Interviewer: The target is the pilus assembly protein PilZ from Gammaproteobacteria: MLTKSDNRNYFRMMVNASVKLMINHPEVGRELDGICRDLSASGMSVDVDEPLEMGTLINVRLESANASVPPLDATAKVMRCSQEQEDCYQLGLAFIEMN

The starting binder is a nanobody: QVQLVESGGGLVQPGGSLRLSCAASGSTSNLLASGWYRQAPGKQRELVAHILVIGLANYADSVKGRFTISRDNAKNTVYLQMNSLKPEDTAVYYCNEVYLGGGDPDDDDPDDYESWGQGTQVTVSS

The predicted pose of the binder on its target:
């Protein structure tokens, strides 16, 4: 019997914008470019062209819509990585903190 | 912790305009998004517009071209400019702000990282 699943205001927003990923651990300093597909309070979904290992710590930077607005800059952990097709991987990132 | 106070609602004729304001008090350092929702009598609450902290905005199809969401970061205030109002825009409008959560994907309780205002009534009547 389902009783809890239907009512919540789950914030989730389609973004479809470029995002920069900078790996903190285990490989410090390596950068990847990706596309942030959607964003929620707890994390984001990002498409990349190479896989990352589960548990990788990364800084994510999502540039603002215009120059007068600061970017979103946060630390996140890779919680899932699935191959969607050749050279196309979808990452599930969980936010740890805003930088 | 964050309290949201809406203002600007009222009674207006079709074709008229209103500007809603939502002022936030308390710490907004982890703000991710602000938004407006509405609920008409007998209907489910529906999204009107979101704006991310980075300035990206999305709108419900029913309001595109007529409504504009914006945020003044210096005043911690989000606005909804409503033009060309129609009777079907009649509803209680709620301000919402979403804060970056704790990073636990198993915790799906929105009360932990969302704040809501008390609502402001908008009535469009011919």
């Amino acid at each position: 019997m389902l009783t809890k699943s239907d009512n919540r205001n789950y914030f989730r927003m389609m973004v479809n914008a470029s995002v920069k990923l900078m790996i903190n651990h285990p490989e410090v300093g390596r950068e990847l470019d990706g596309i942030c597909r959607d964003l929620s309070a707890s994390g984001m979904s990002v498409d990349v062209d190479e896989p990352l290992e589960m548990g990788t710590l990364i800084n994510v930077r999502l540039e603002s819509a215009n120059a007068s607005v600061p970017p979103l800059d946060a630390t996140a952990k890779v919680m899932r990585c699935s191959q969607e097709q050749e050279d196309c991987y979808q990452l599930g990132l969980a936010f740890i903190e805003m930088n | 912790q964050v309290q949201l106070v809406e203002s600007g609602g009222g009674l207006v004729q079709p074709g008229g305009s209103l500007r809603l304001s939502c002022a936030a008090s308390g710490s907004t350092s982890n703000l991710l998004a602000s938004g407006w929702y509405r609920q008409a009598p007998g209907k489910q609450r529906e999204l009107v517009a979101h704006i991310l902290v980075i300035g990206l905005a999305n709108y419900a199809d029913s309001v595109k071209g007529r409504f504009t969401i914006s945020r003044d970061n210096a005043k911690n205030t989000v606005y909804l400019q409503m033009n060309s109002l129609k009777p079907e825009d009649t509803a209680v409008y709620y301000c919402n702000e979403v804060y970056l959560g704790g990073g636990d994907p198993d915790d799906d309780d929105p009360d932990d990282y969302e704040s809501w205002g008390q609502g402001t009534q908008v009535t469009v009547s011919s």

With residues numbered sequentially along each chain, where do they meet?

Designer: The nanobody's CDR1 rests on target F11, L39 and L72. CDR2 covers target M13 to V15 and parts of the stretch from L62 to L72, while CDR3 reaches target R8, A41, F95, E97 and M98. All the structures and binding effects here are computer predictions, not measurements. Each step modifies the incumbent, the best design so far, and is compared with it.

Interviewer: The first step is V98P in CDR3, where the valine lies against target F11 and A41. What happens?

Designer: It scores far below the incumbent, and no reliable bound arrangement emerges. Proline restricts the backbone and lacks an amide hydrogen, which may distort the base of the loop.

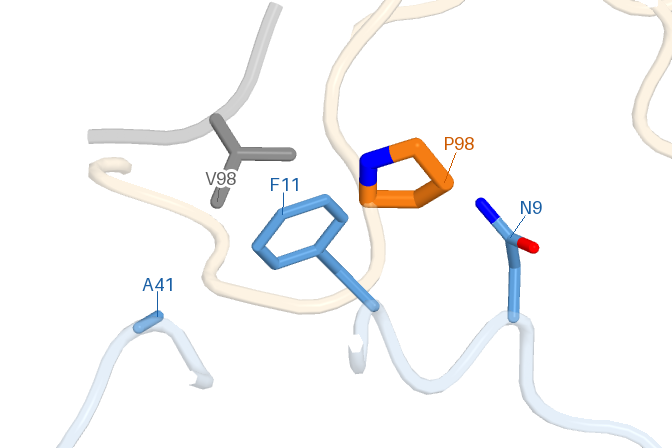
V98P laid onto the incumbent's pose near target N9, F11 and A41, with the old side chain gray, the new one orange and target residues blue. These views use one predicted model apiece and draw its polar contacts as dashes; the description keeps to bonds found in a majority of the models.

Interviewer: What about L52F with Y113F? The CDR2 leucine touches target M13, and the CDR3 tyrosine touches target A41.

Designer: The pair is expected to reduce affinity sharply, and the complex becomes uncertain. Either the added ring at 52 or the missing hydroxyl at 113 could be responsible.

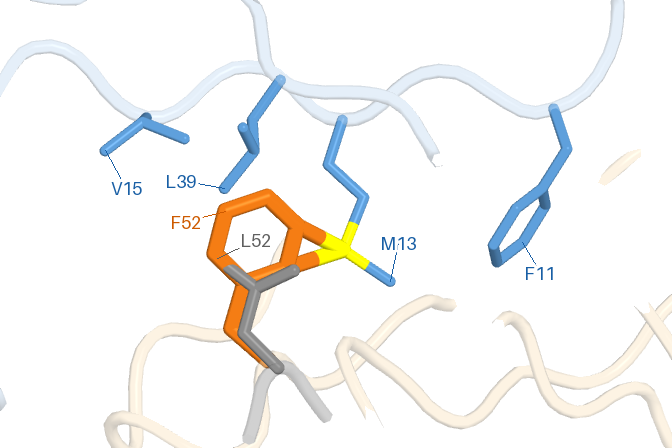
L52F beside target F11, M13, V15 and L39.

Interviewer: And L52W alone, at that same contact with target M13?

Designer: It comes out far behind in the prediction, with no dependable placement. Tryptophan is hydrophobic too, so its bulk or flat shape is the likely problem.

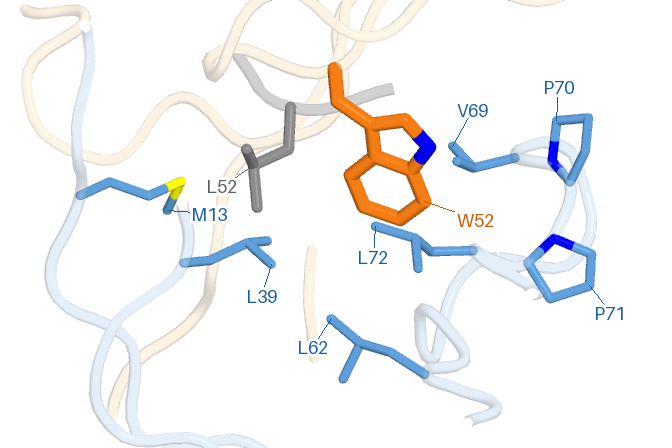
L52W with target M13, L39, L62 and V69 to L72.

Interviewer: Next come S29L, G55S and N96A. S29 in CDR1 grazes target M98, G55 in CDR2 grazes target V69, and N96 in CDR3 has no lasting contact.

Designer: Together they score below the incumbent. S55 settles against target V69, but L29 and A96 make no stable contact, and binder L56 leaves target M13. That loss may outweigh the gain, though no single change can be blamed.

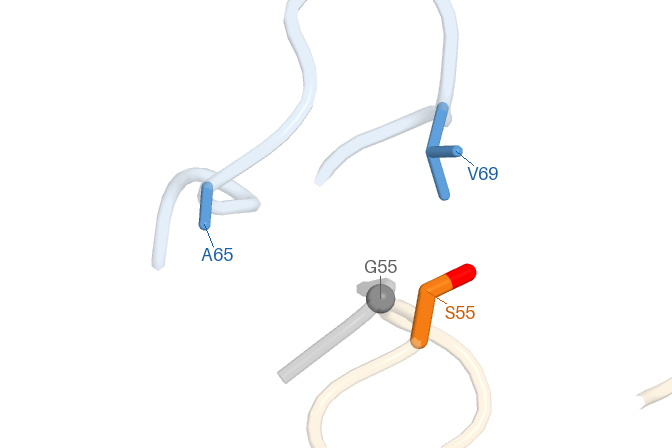
G55S near target A65 and V69.

Interviewer: How do L32V and Y113V fare? The CDR1 leucine sits against target L39 and L72, the tyrosine against target A41.

Designer: A large drop in affinity is expected, and the binding geometry is unresolved. Both side chains get shorter, so either might fall short of its hydrophobic partners.

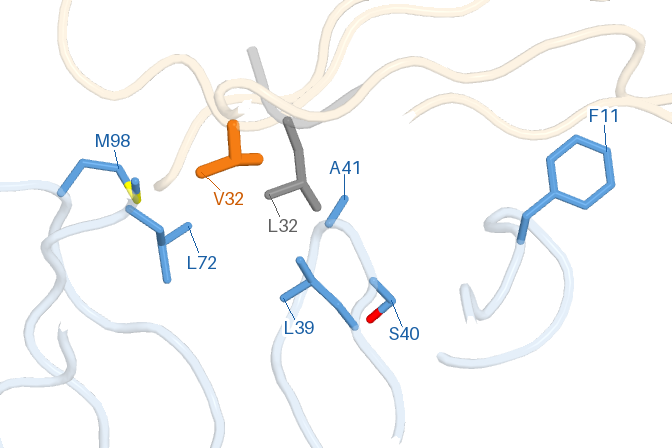
L32V among target F11, L39, S40, A41, L72 and M98.

Interviewer: P110A replaces the CDR3 proline that leans on target R8. Does it matter?

Designer: The variant scores far lower and has no trustworthy docked position. Proline may hold this long loop in shape, in addition to touching the target.

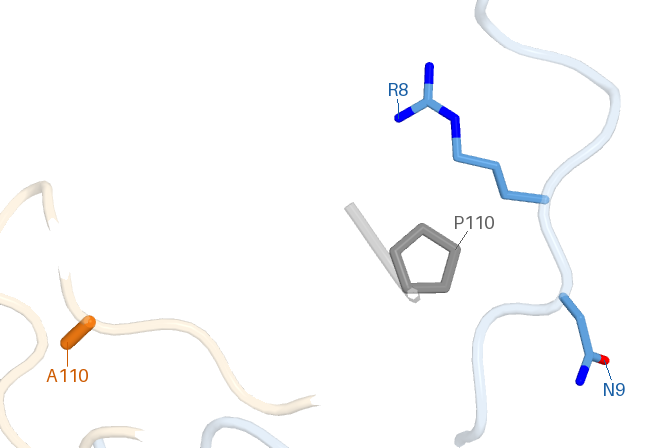
P110A laid onto the incumbent's pose by target R8 and N9.

Interviewer: What does L32Y do by itself, where leucine meets target L39 and L72?

Designer: It falls far behind in the prediction, without a convincing complex. A large ring with a polar tip probably fits this greasy patch poorly. Given the valine variant, the position may need something close to leucine's size.

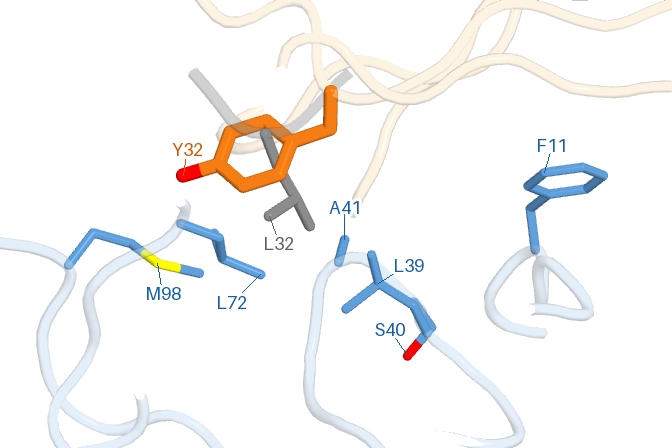
L32Y among target F11, L39, S40, A41, L72 and M98.

Interviewer: Take L31M with L100Y. L31 in CDR1 brushes target M98, and L100 in CDR3 lies across target F95, E97 and M98.

Designer: These are expected to reduce affinity. Y100 keeps the leucine's partners and adds target I96, hydrogen bonding to its backbone, while M31 has no lasting contact. However, binder L32 trades target L72 for M98, and binder L56 loses target M13. A local gain seems to be paid for elsewhere.

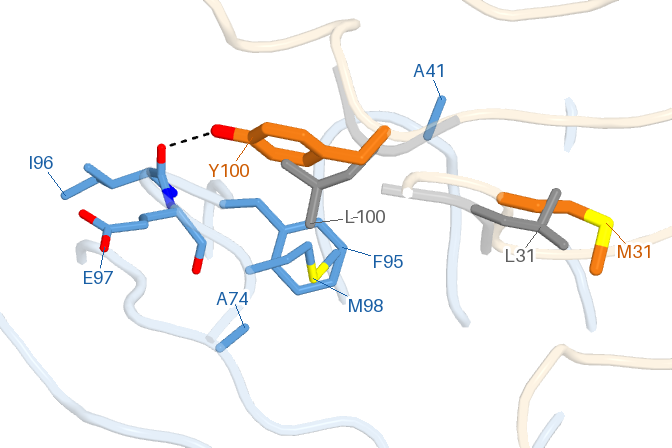
L100Y and L31M with target A41, A74 and F95 to M98.

Interviewer: What about L52D, putting an acid where leucine touches target M13?

Designer: It scores far below the incumbent, with no credible binding arrangement. Burying a carboxylate beside methionine is probably costly. Taken with the aromatic variants, this suggests a preference for a medium-sized aliphatic side chain.

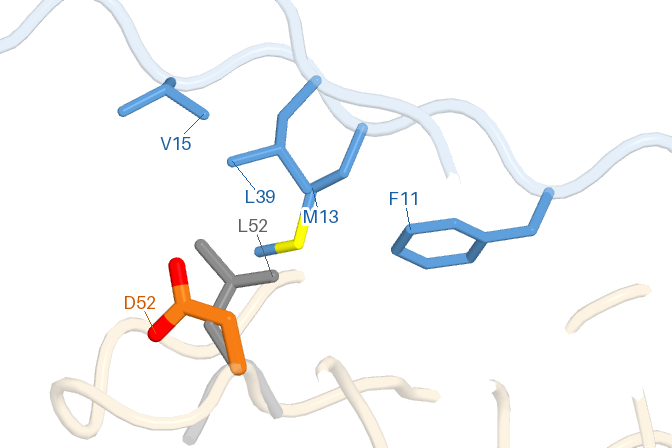
L52D laid onto the incumbent's pose near target F11, M13, V15 and L39.

Interviewer: Now L32F and G55L. The leucine contacts target L39 and L72, and the glycine just reaches target V69.

Designer: The prediction puts them far behind and cannot place the nanobody reliably. Phenylalanine may crowd position 32 as tyrosine seems to, but leucine could also strain the loop at 55.

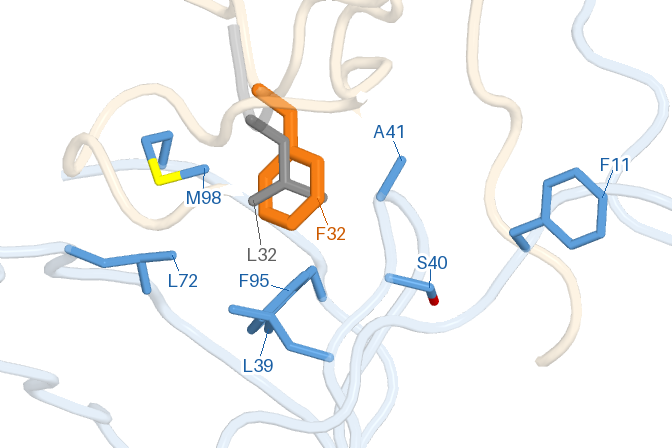
L32F among target F11, L39, S40, A41, L72, F95 and M98.

Interviewer: L56D changes the CDR2 leucine covering target M13 and V15. How does that go?

Designer: Affinity is expected to fall steeply, and no clear complex forms in the model. Aspartate would probably give up water there without finding a compensating partner.

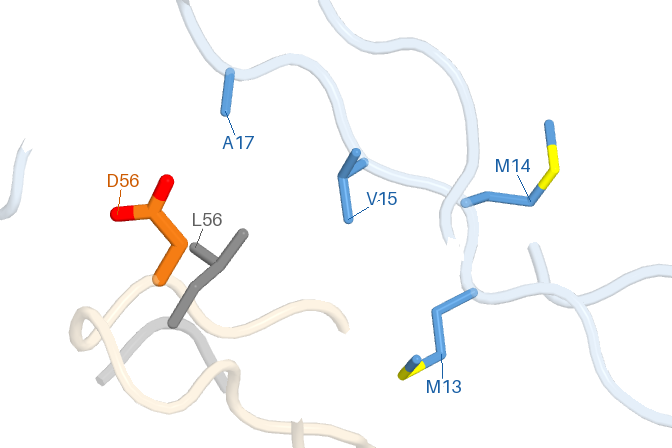
L56D beside target M13, M14, V15 and A17.

Interviewer: And P110R, again at the proline against target R8?

Designer: That scores far below the incumbent, leaving the binding mode in doubt. Repulsion between arginines could contribute, but neutral alanine also does badly, so losing the proline is the simpler explanation.

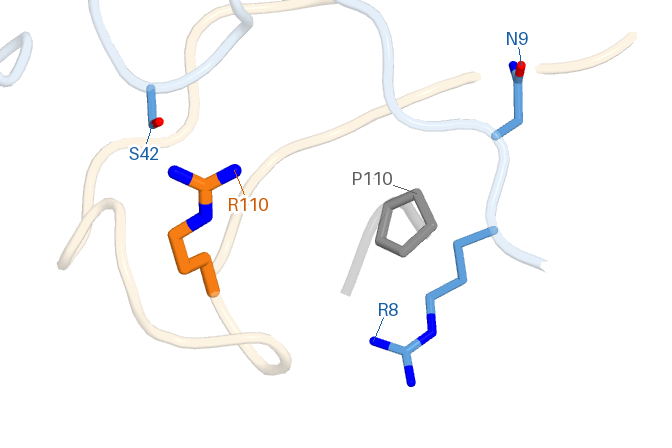
P110R laid onto the incumbent's pose near target R8, N9 and S42.

Interviewer: Consider I54N in CDR2. The isoleucine touches target L62, S64, P71 and L72, and its backbone hydrogen bonds to that of target A65.

Designer: This is expected to enhance affinity, and it becomes the incumbent. N54 retains the A65 bond and the contacts with P71 and L72, and trades L62 and S64 for a hydrogen bond to the backbone of target E63. Binder L52 gains target L39, binder V53 gains target L72, and binder N30 bonds to the backbone of target M98. An amide probably suits this target loop because it has backbone groups available for pairing.

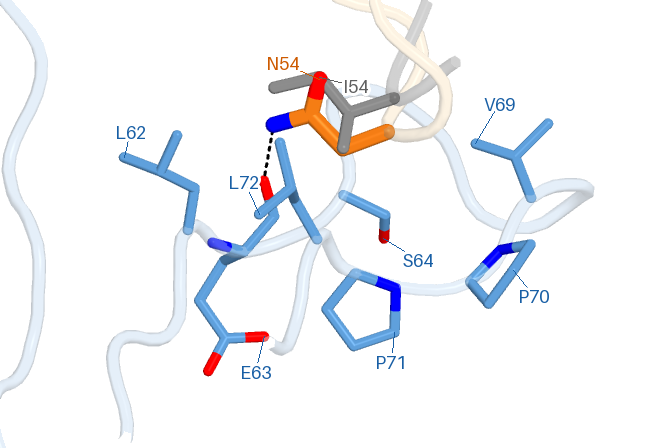
I54N with target L62, E63, S64 and V69 to L72.

Interviewer: What of L100K and D111Y, both in CDR3? The leucine rests on target F95, E97 and M98, while the aspartate skims target Y10.

Designer: They come out far behind in the prediction, with no settled arrangement. Lysine might pair with target E97, but it also brings charge next to F95 and M98. The tyrosine's share of the loss is unknown.

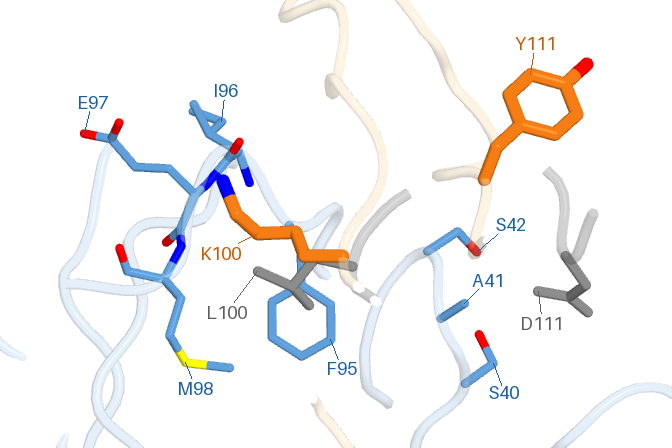
L100K and D111Y laid onto the incumbent's pose, with target S40 to S42 and F95 to M98.

Interviewer: Then there is L31Y with G101R. L31 brushes target M98, and G101 in CDR3 forms a backbone-to-backbone hydrogen bond with target A41.

Designer: The pair scores above the incumbent and replaces it. R101 preserves the bond and adds packing against A41, while Y31 still only brushes M98. Binder L52 gains target L72, though binder N30 loses its bond to M98 and binder L56 leaves target M13 and V15. The arginine's added surface may help, but neither change appears alone.

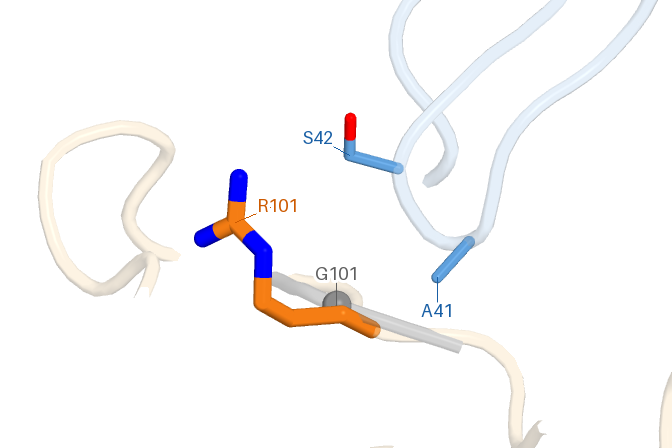
G101R beside target A41 and S42.

Interviewer: What does G102P do? This CDR3 glycine lightly touches target F95 and I96.

Designer: It comes out about level in the prediction, so the incumbent stays. Proline does press against target I96, but the backbone restriction may offset that benefit.

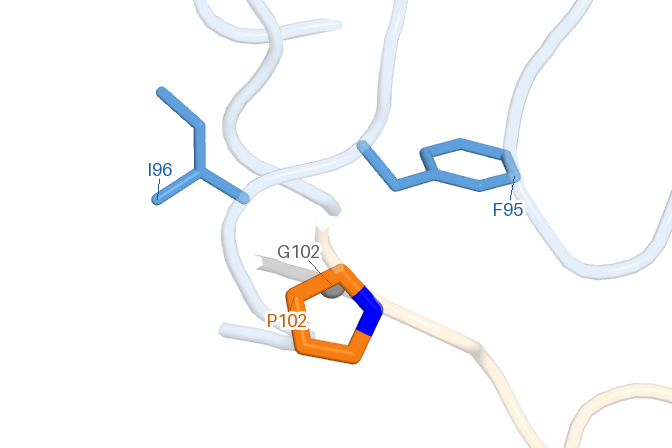
G102P next to target F95 and I96.

Interviewer: How about Y31A, A33P and D108S? Y31 grazes target M98, A33 in CDR1 sits on target F11, and D108 in CDR3 grazes target Y10.

Designer: They are expected to reduce affinity greatly, and the nanobody's position becomes unreliable. Proline could deform CDR1 right beside binder L32, although the other changes may contribute.

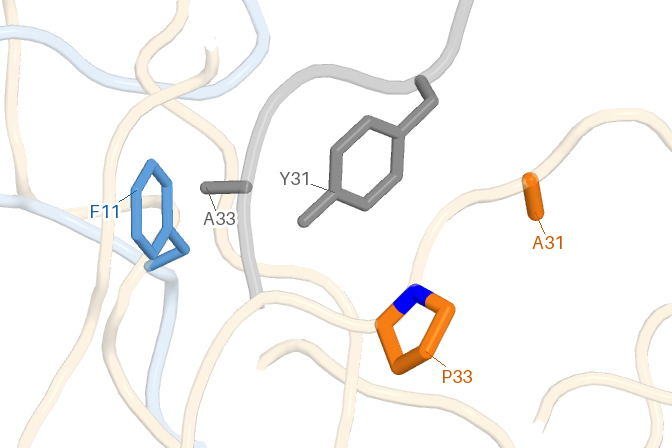
A33P and Y31A laid onto the incumbent's pose, with target F11.

Interviewer: Take V53S, G102S and G103V. The CDR2 valine contacts target L72, and both CDR3 glycines lightly touch target F95 and I96.

Designer: This set scores below the incumbent. S102 hydrogen bonds to the backbone of target I96, and V103 lies against target A94 while pairing backbones with F95. S53 only skims target V69, P70 and L72. Elsewhere, binder A33 and H50 leave target F11, with A33 reaching M13 and H50 bonding to the backbone of M14. Binder L52 loses target M13, and binder L32 gains target A41. These mixed shifts don't clearly explain the decline.

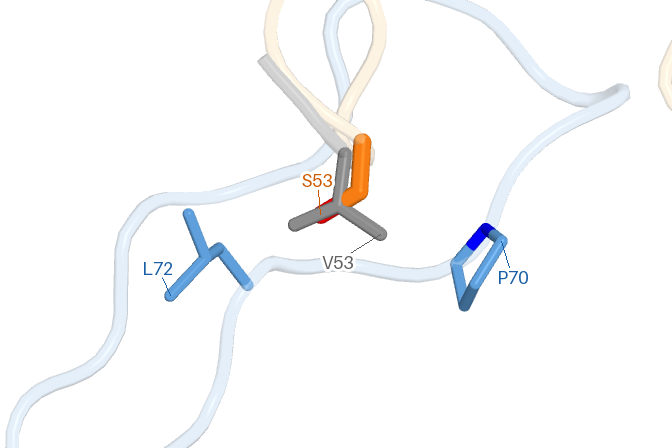
V53S near target P70 and L72.

Interviewer: And V53S and G103V with D112K? Again V53 contacts target L72 and G103 brushes target F95 and I96, while D112 in CDR3 has no persistent contact.

Designer: This combination comes out ahead in the prediction and becomes the incumbent. S53 and V103 make the same contacts as in the previous step, binder A33 and H50 shift the same way, and binder L52 moves from target M13 to V15. K112 has no steady partner, so the contacts don't account for the reversal. Keeping glycine at 102 may matter, or lysine may act indirectly by altering the charge of this acidic loop.

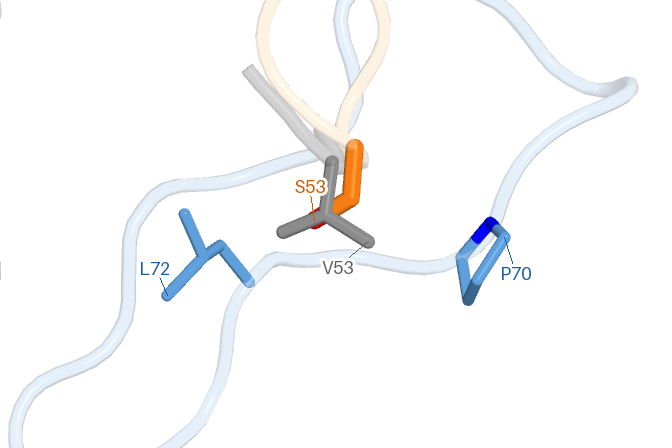
V53S with target P70 and L72.

Interviewer: Which design is best overall?

Designer: The one carrying L31Y, V53S, I54N, G101R, G103V and D112K. It scores far above the start, and its interface is predicted with confidence.

Its sequence is: QVQLVESGGGLVQPGGSLRLSCAASGSTSNYLASGWYRQAPGKQRELVAHILSNGLANYADSVKGRFTISRDNAKNTVYLQMNSLKPEDTAVYYCNEVYLRGVDPDDDDPDKYESWGQGTQVTVSS

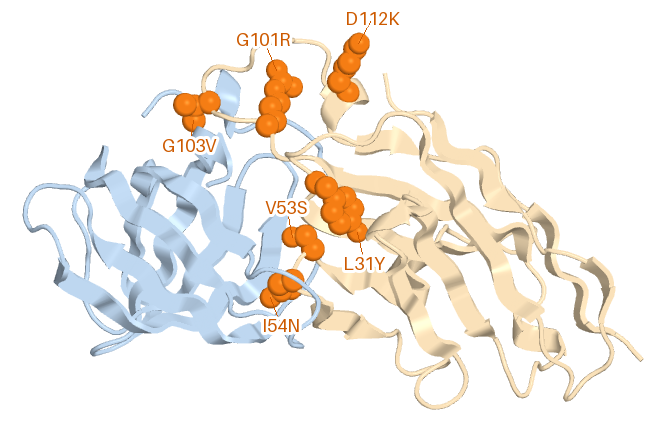
The whole final complex, with the target pale blue, the binder pale orange and side chains that differ from the start as orange spheres.

Interviewer: So what does this target want from a binder?

Designer: The predictions favor medium-sized aliphatic side chains on its hydrophobic patches. In the best design, binder L32 meets target A41, L72 and M98, binder L52 meets target V15 and L39, binder V98 meets target M13 and A41, and binder L100 covers target F95, E97 and M98.

Around those patches, they favor hydrogen bonds to the target's backbone: binder N54 to E63 and A65, H50 to M14, R101 to A41, and V103 to F95. Of the changes kept, only I54N has support on its own. Binder P110, Y113 and R101 gather on target Y10, although R101 also lies near the like charge of target R8. Binder Y37, E114 and W116 surround target F11.

The predictions argue against aromatic rings at binder positions 32 and 52, aspartate at 52 or 56, proline at 98, and replacing P110. Lysine at 100 and proline at 33 are suspect, but appear only alongside other changes. An added contact is worth judging by what happens across the rest of the interface.